Student: The target is the bacterial large ribosomal subunit protein uL18.

Target sequence: MSTRLIKKNRSKKKLDYDQHVVVVYRSNKNIVAQLIEPKTKKTLATANSYQEKGTKIERSTKVGLKMADIIKKKKITKVLFDRNGYLYHGRVKALAESIRENNVNI

Starting binder: QDDREERIRRWAEEVFQEALEKGGGDPAEAFRAAFERFQEYDDDPDDEDIFISALIRLQDKLEQ

Co-folded model of the target and the binder:
């Protein structure tokens, strides 16, 4: 079968951040956070919920805890939160608040 | 539906492996690069769910 995905070749302006960014990716069962270096846009670290136990909210909080630990070990004190188009509630909010509660300015 | 899901998973694997090779073998960078490729071509939430789920599994496998 020759099914072509509809190409959505949108012109997307890249945002220049002066700060490190935590971006989230969410699937129905999991959530992922990635730490992005400013300027170079390299992914410095990742944390996900794949092997975490608990409710979806509890697992998202654990992802935030893991990300906060990584951020602190890298001596980063402030990050911007990129919700990646998701609403700031539920699992996305739990992840971000977990980072904030663990002494990272987000 | 099942056939589409399998094609999305295969697409995720192909793009992830390509990104690993071009990025020097870093799974975290490959994850991000692969998802950026997905977003250029597809914005269907169901496809996104499948694609991200596949990337999570691929990344976890390498980090064991």

All structures and outcomes here come from computation, not from experimental measurement.

The first trial makes the binder substitutions F31L, F35P, E40Y and Y41T. F31 rests against target Y25 and V32, F35 against Y25, E40 grazes target K8, and Y41 has no consistent contact. What happens?

Tutor: The variant scores far below the starting design, with no reliable placement on the target. Proline probably disrupts the binder's second helix, and both rings contacting target Y25 are gone, but these effects cannot be separated.

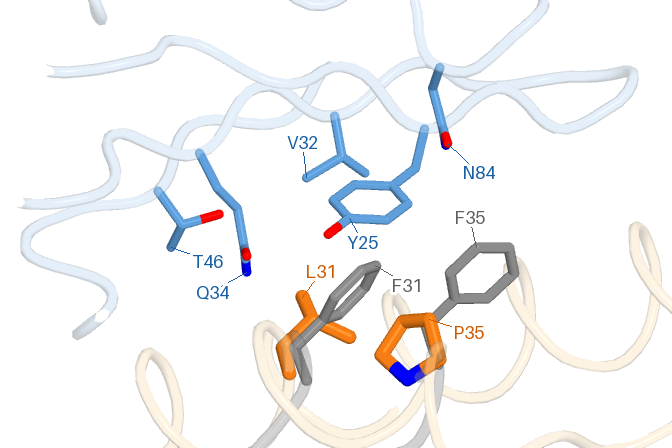
F31L and F35P overlaid on the earlier pose near target Y25 and V32, with old side chains gray, new ones orange and target residues blue. Each close-up shows one of several predicted models, with close polar atoms joined by dashes; a bond that most other predictions lack is treated as absent in the text.

Student: What about E29K alone? Binder E29 only brushes target K42 and T43.

Tutor: Predicted affinity decreases sharply, and the binding pose becomes uncertain. Reversing the charge may create repulsion with target K42, so even a marginal position can matter.

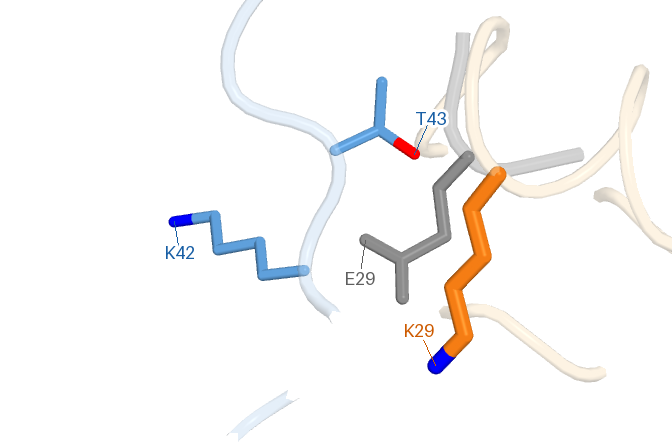
E29K beside target K42 and T43.

Student: Next come E29D, I56V, Q59E and K61A. E29 is still near target K42 and T43, I56 lies against target N30, V32 and Y50, Q59 skims target T46 and N48, and K61 has no regular partner.

Tutor: The score is essentially unchanged, so the starting design remains the reference. D29 hydrogen-bonds to target T43, E59 does so to target T46, and V56 trades target V32 for N48. New hydrogen bonds need not bring a net gain, perhaps because they replace bonds to water.

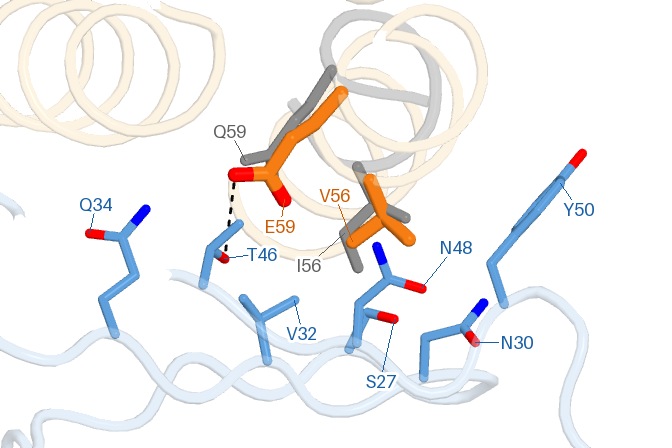
I56V and Q59E among target N30, V32, T46, N48 and Y50.

Student: And E29T, I50T, S53D and I56V? E29 and I56 start with those same neighbors, binder I50 has no stable contact, and S53 just reaches target S27.

Tutor: This variant greatly outperforms the reference in silico and replaces it. D53 hydrogen-bonds to target S27 and N30 and leans on K29, while V56 keeps target N30 and Y50. T29 and T50 make little or no contact. An acid suits this polar, lysine-bearing loop, making D53 a plausible contributor, though it is never tested alone.

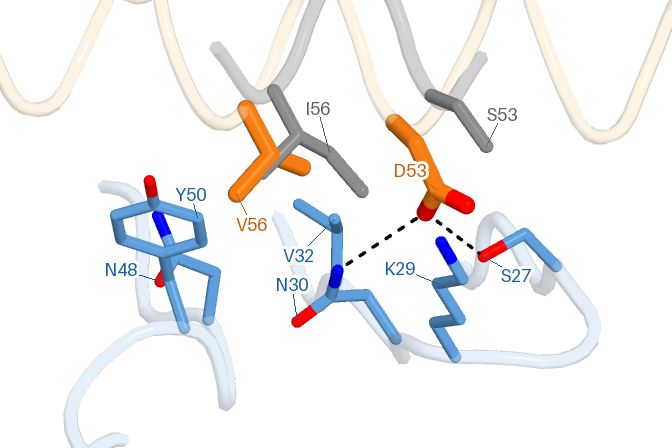
I56V and S53D near target S27, K29, N30 and Y50.

Student: Now take A28V, F31V, R32Q and D53E. A28 sits against target T43 and T46, its backbone bonded to Q34. R32 contacts target I36 and hydrogen-bonds to the K41 backbone. F31 covers target Y25 and V32, and D53 holds that loop.

Tutor: It is far inferior by the score, and no dependable pose emerges. Valine may crowd position 28 and underfill position 31, while the other substitutions alter the reach of hydrogen-bonding groups. Any of these could be responsible.

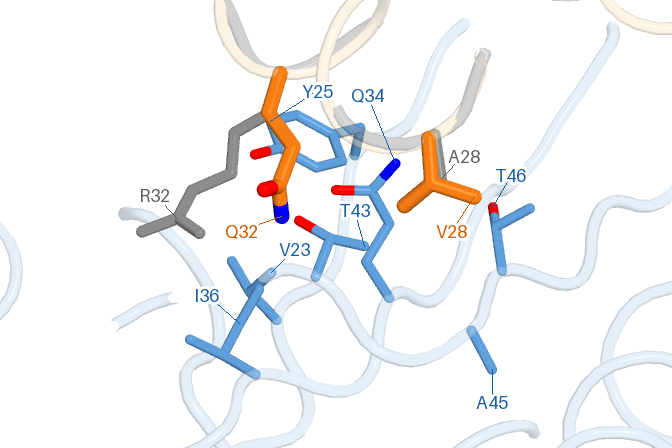
R32Q and A28V overlaid on the earlier pose near target Q34, I36, T43 and T46.

Student: What does Q39R do? Binder Q39 makes only glancing contact with target K8 and R10.

Tutor: Predicted affinity increases, and this becomes the reference. R39 hydrogen-bonds to target N84, including its backbone, probably helped by arginine's length and multiple donor groups. The gain comes despite binder D49 losing its bond to the target N28 backbone and binder D60 no longer packing against target Q51.

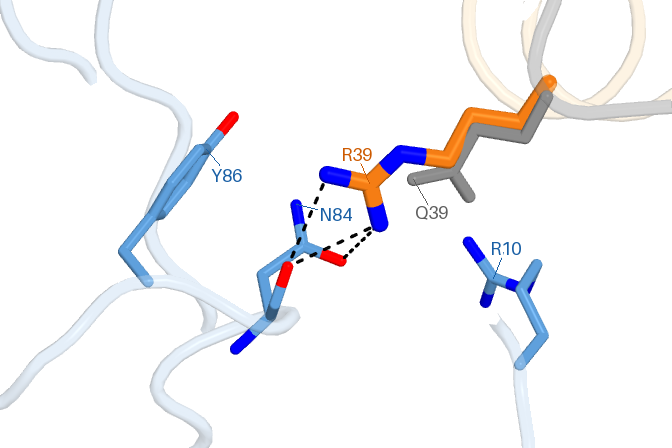
Q39R with target R10, N84 and Y86.

Student: How about F35H, where the phenylalanine lies against target Y25?

Tutor: It scores level with the reference and is not adopted. Histidine still contacts target Y25, suggesting that a smaller, more polar ring can do the same job.

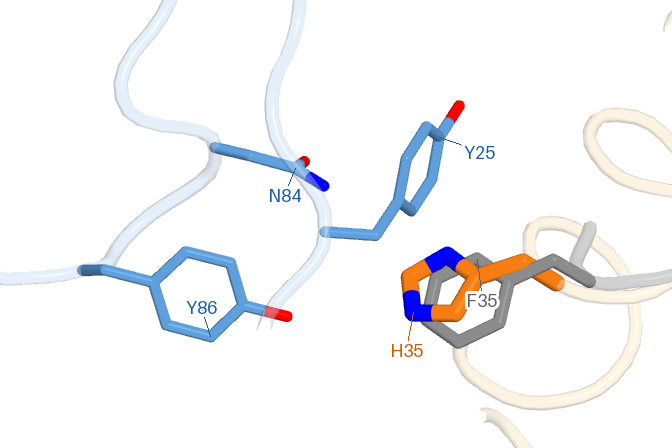
F35H near target Y25, N84 and Y86.

Student: The next trial combines A28L, D49E, I52W and D60N. A28 meets target Q34 and T46, D49 meets S27 and hydrogen-bonds to N28, I52 nestles against Y25, R26 and S27, and D60 touches Y50 and hydrogen-bonds to Q51.

Tutor: The variant underperforms badly in silico, with no trustworthy arrangement of the complex. Larger side chains at binder positions 28, 49 and 52 may keep the helices from settling onto the target, though no individual cause is established.

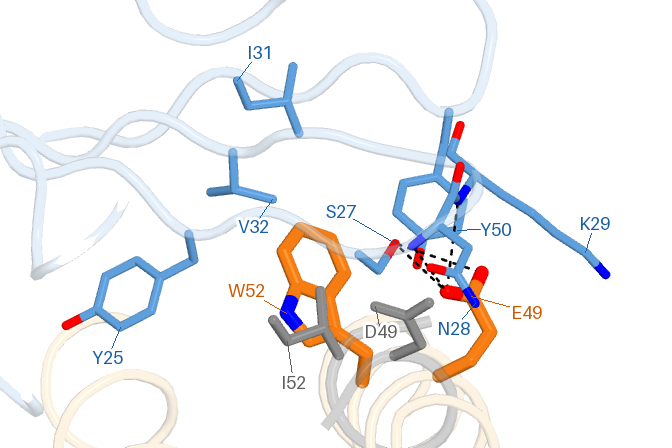
I52W and D49E near target Y25, S27 and N28.

Student: And R57Q? Binder R57 rests on target Y50.

Tutor: Predicted affinity holds steady, so the reference stays. Glutamine also rests on target Y50, which suggests that this contact does not need a positive charge.

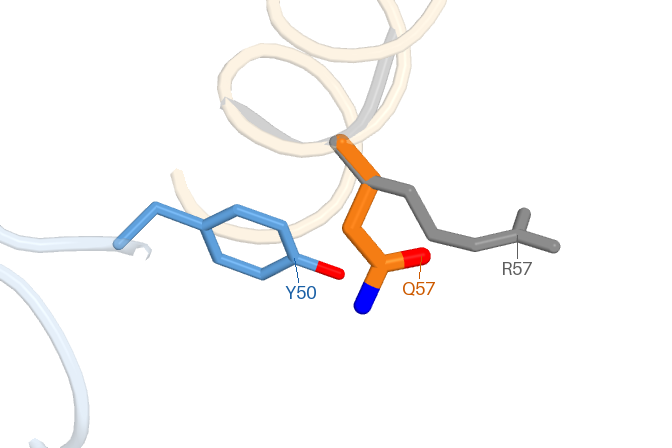
R57Q beside target Y50.

Student: What about D49S? The aspartate contacts target S27 and N28 and hydrogen-bonds to the latter.

Tutor: This one is superior by the score and is carried forward. S49 keeps the S27 contact and the N28 hydrogen bond, and restores a bond to the target N28 backbone. A short hydroxyl side chain, able to donate or accept, probably fits this loop more comfortably.

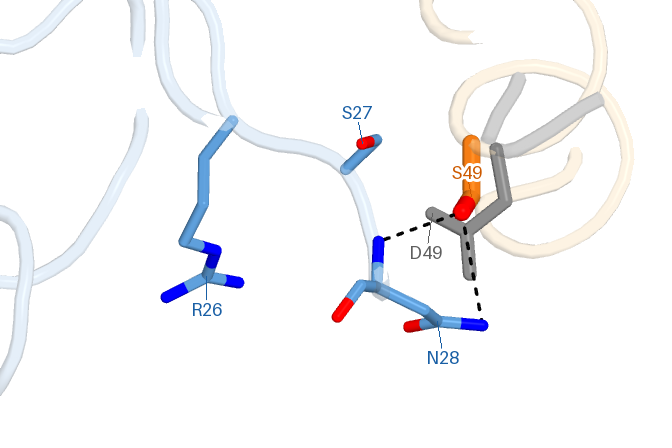
D49S with target R26, S27 and N28.

Student: Then R32W. In the current reference, R32 lies on target I36 and hydrogen-bonds to target T43 and the K41 backbone.

Tutor: Predicted affinity decreases steeply. W32 presses against target I36 and K41, but the hydrogen bonds vanish. Bulk apparently cannot substitute for arginine's flexible chain and polar tip.

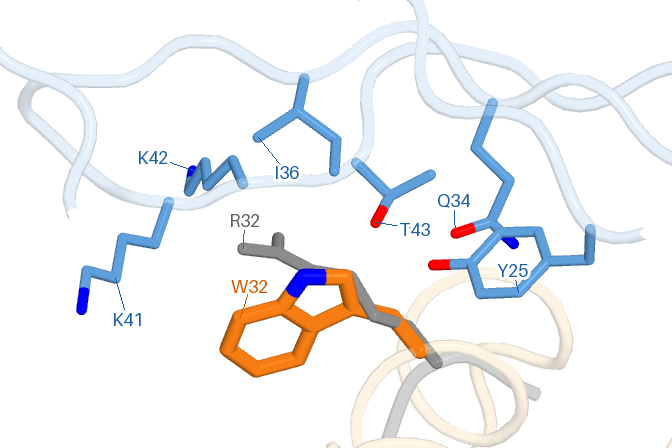
R32W among target I36, K41 and T43.

Student: What happens with Y41Q? Binder Y41 now touches target I6.

Tutor: The score hardly moves, and tyrosine stays. Glutamine has no lasting contact with the target, so the I6 contact seems to contribute little.

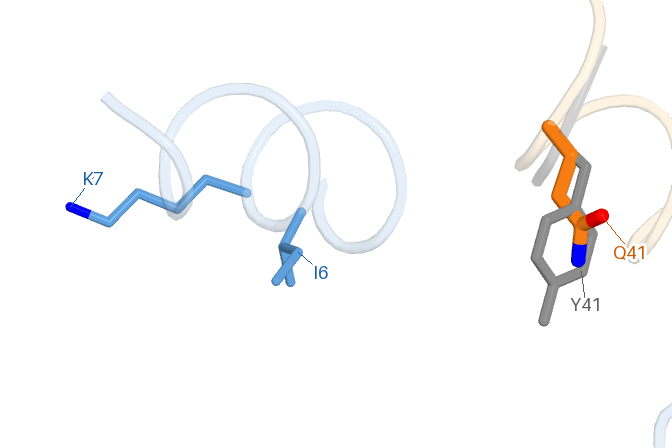
Y41Q near target I6 and K7.

Student: F35H comes up again, this time alongside S49. F35 still contacts target Y25.

Tutor: Once more it ties with the reference, which keeps phenylalanine. H35 retains the Y25 contact, supporting the idea that either ring serves.

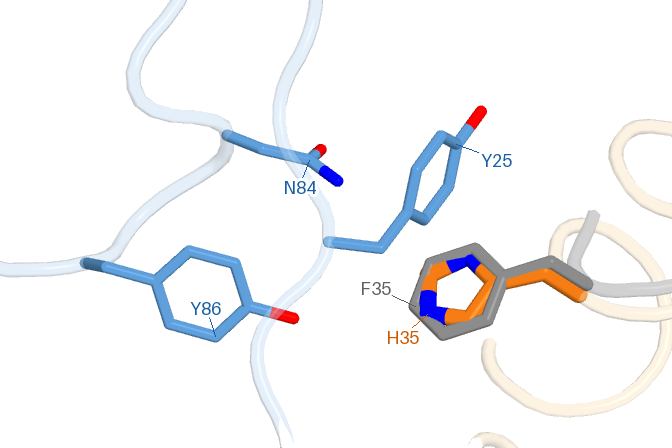
F35H with target Y25, N84 and Y86.

Student: And R7A, in the binder's first helix, where the arginine has no consistent target partner?

Tutor: Predicted affinity is about the same, and the reference stands. Alanine makes no steady contact either, and it is generally comfortable in a helix.

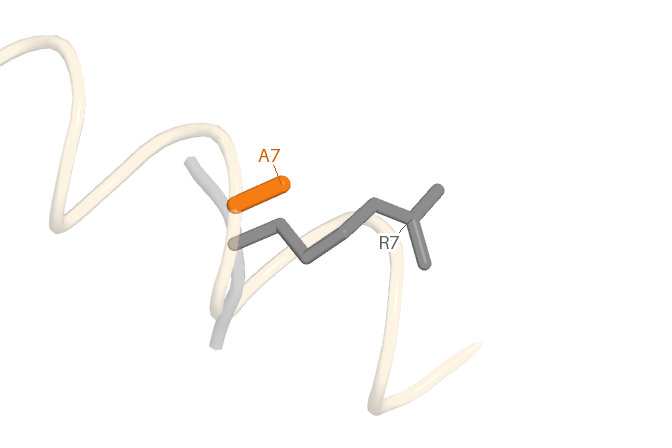
R7A, with no target residue close enough to be drawn.

Student: Consider R4E, R39Y, D43E and D44Y. Of these binder residues, only R39 steadily engages the target, contacting R10 and hydrogen-bonding to N84.

Tutor: The variant scores well below the reference. Y39 merely grazes target K8 and N9, and the binder shifts, breaking its E48 bond to target Y86 and its I52 contact with target Y25. Losing the N84 bonds is a likely factor, although the substitutions in the binder's first helix and loop could also matter.

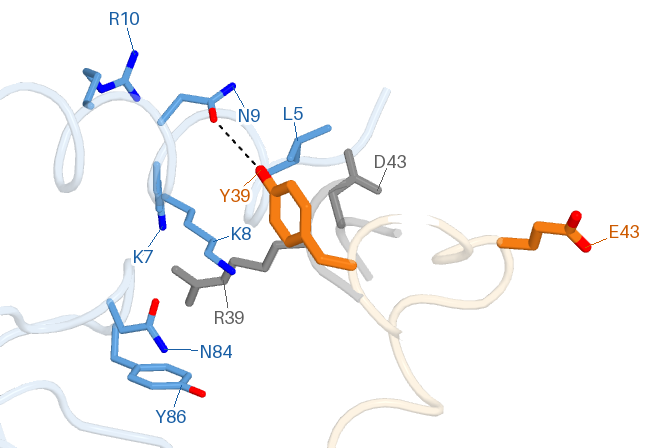
R39Y and D43E near target K8, N9, R10 and N84.

Student: What of A28L, F35L, E48R and R57A? A28 meets target Q34, T43 and T46, F35 lies on Y25, E48 hydrogen-bonds to Y86, and R57 rests on Y50.

Tutor: It underperforms the reference by a wide margin in silico. L28 contacts target T43, A45 and T46 but loses the backbone bond to Q34, and R48 finds no partner. L35 and A57 keep their contacts. The pose moves, pulling binder I52 off target Y25 and R39 off the target N84 backbone. Crowding at 28 and charge reversal at 48 are both plausible causes.

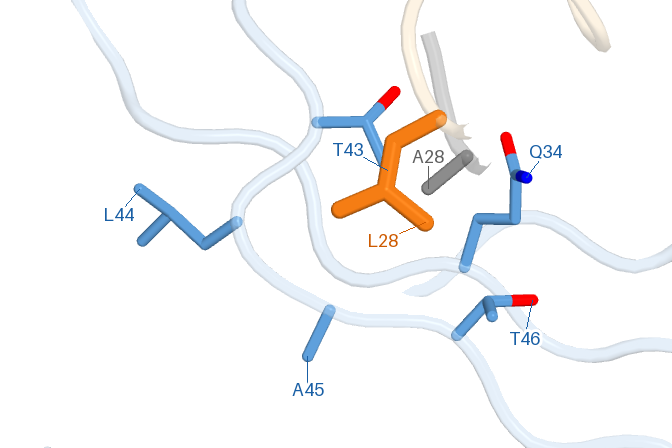
A28L against target Q34, T43, A45 and T46.

Student: Which design is best overall?

Tutor: The one carrying E29T, Q39R, D49S, I50T, S53D and I56V. It scores far above the start, and its interface is predicted with confidence.

Final binder: QDDREERIRRWAEEVFQEALEKGGGDPATAFRAAFERFREYDDDPDDESTFIDALVRLQDKLEQ

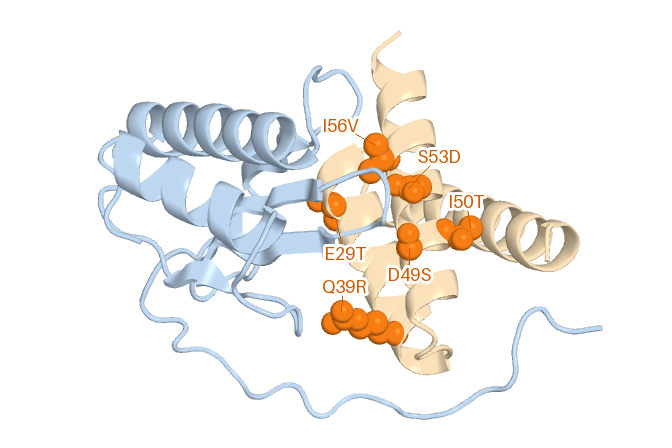
The final complex, with the target pale blue, the binder pale orange and the side chains that differ from the start as orange spheres.

Student: So what does this target want from a binder?

Tutor: The predictions favor nonpolar packing on its strands, surrounded by well-placed hydrogen bonds. Binder F31, F35 and I52 gather around target Y25, with histidine tolerated at 35. Small A28 fits beside target Q34 and T46. Arginines at binder positions 32 and 39 reach the target's K41 backbone and N84, respectively.

On the binder's third helix, the favored design has short polar side chains, S49 and D53, facing the target loop from S27 to N30. E48 bonds to target Y86, V56 and R57 rest on target Y50, and D60 bonds to target Q51. Binder positions 7, 41 and 57 accept the single substitutions tried.

The predictions argue most directly against lysine at binder position 29 and tryptophan at 32. Larger residues at 28 or 52, smaller ones at 31, proline at 35, tyrosine at 39 and arginine at 48 also look risky, though that evidence comes only from combined substitutions.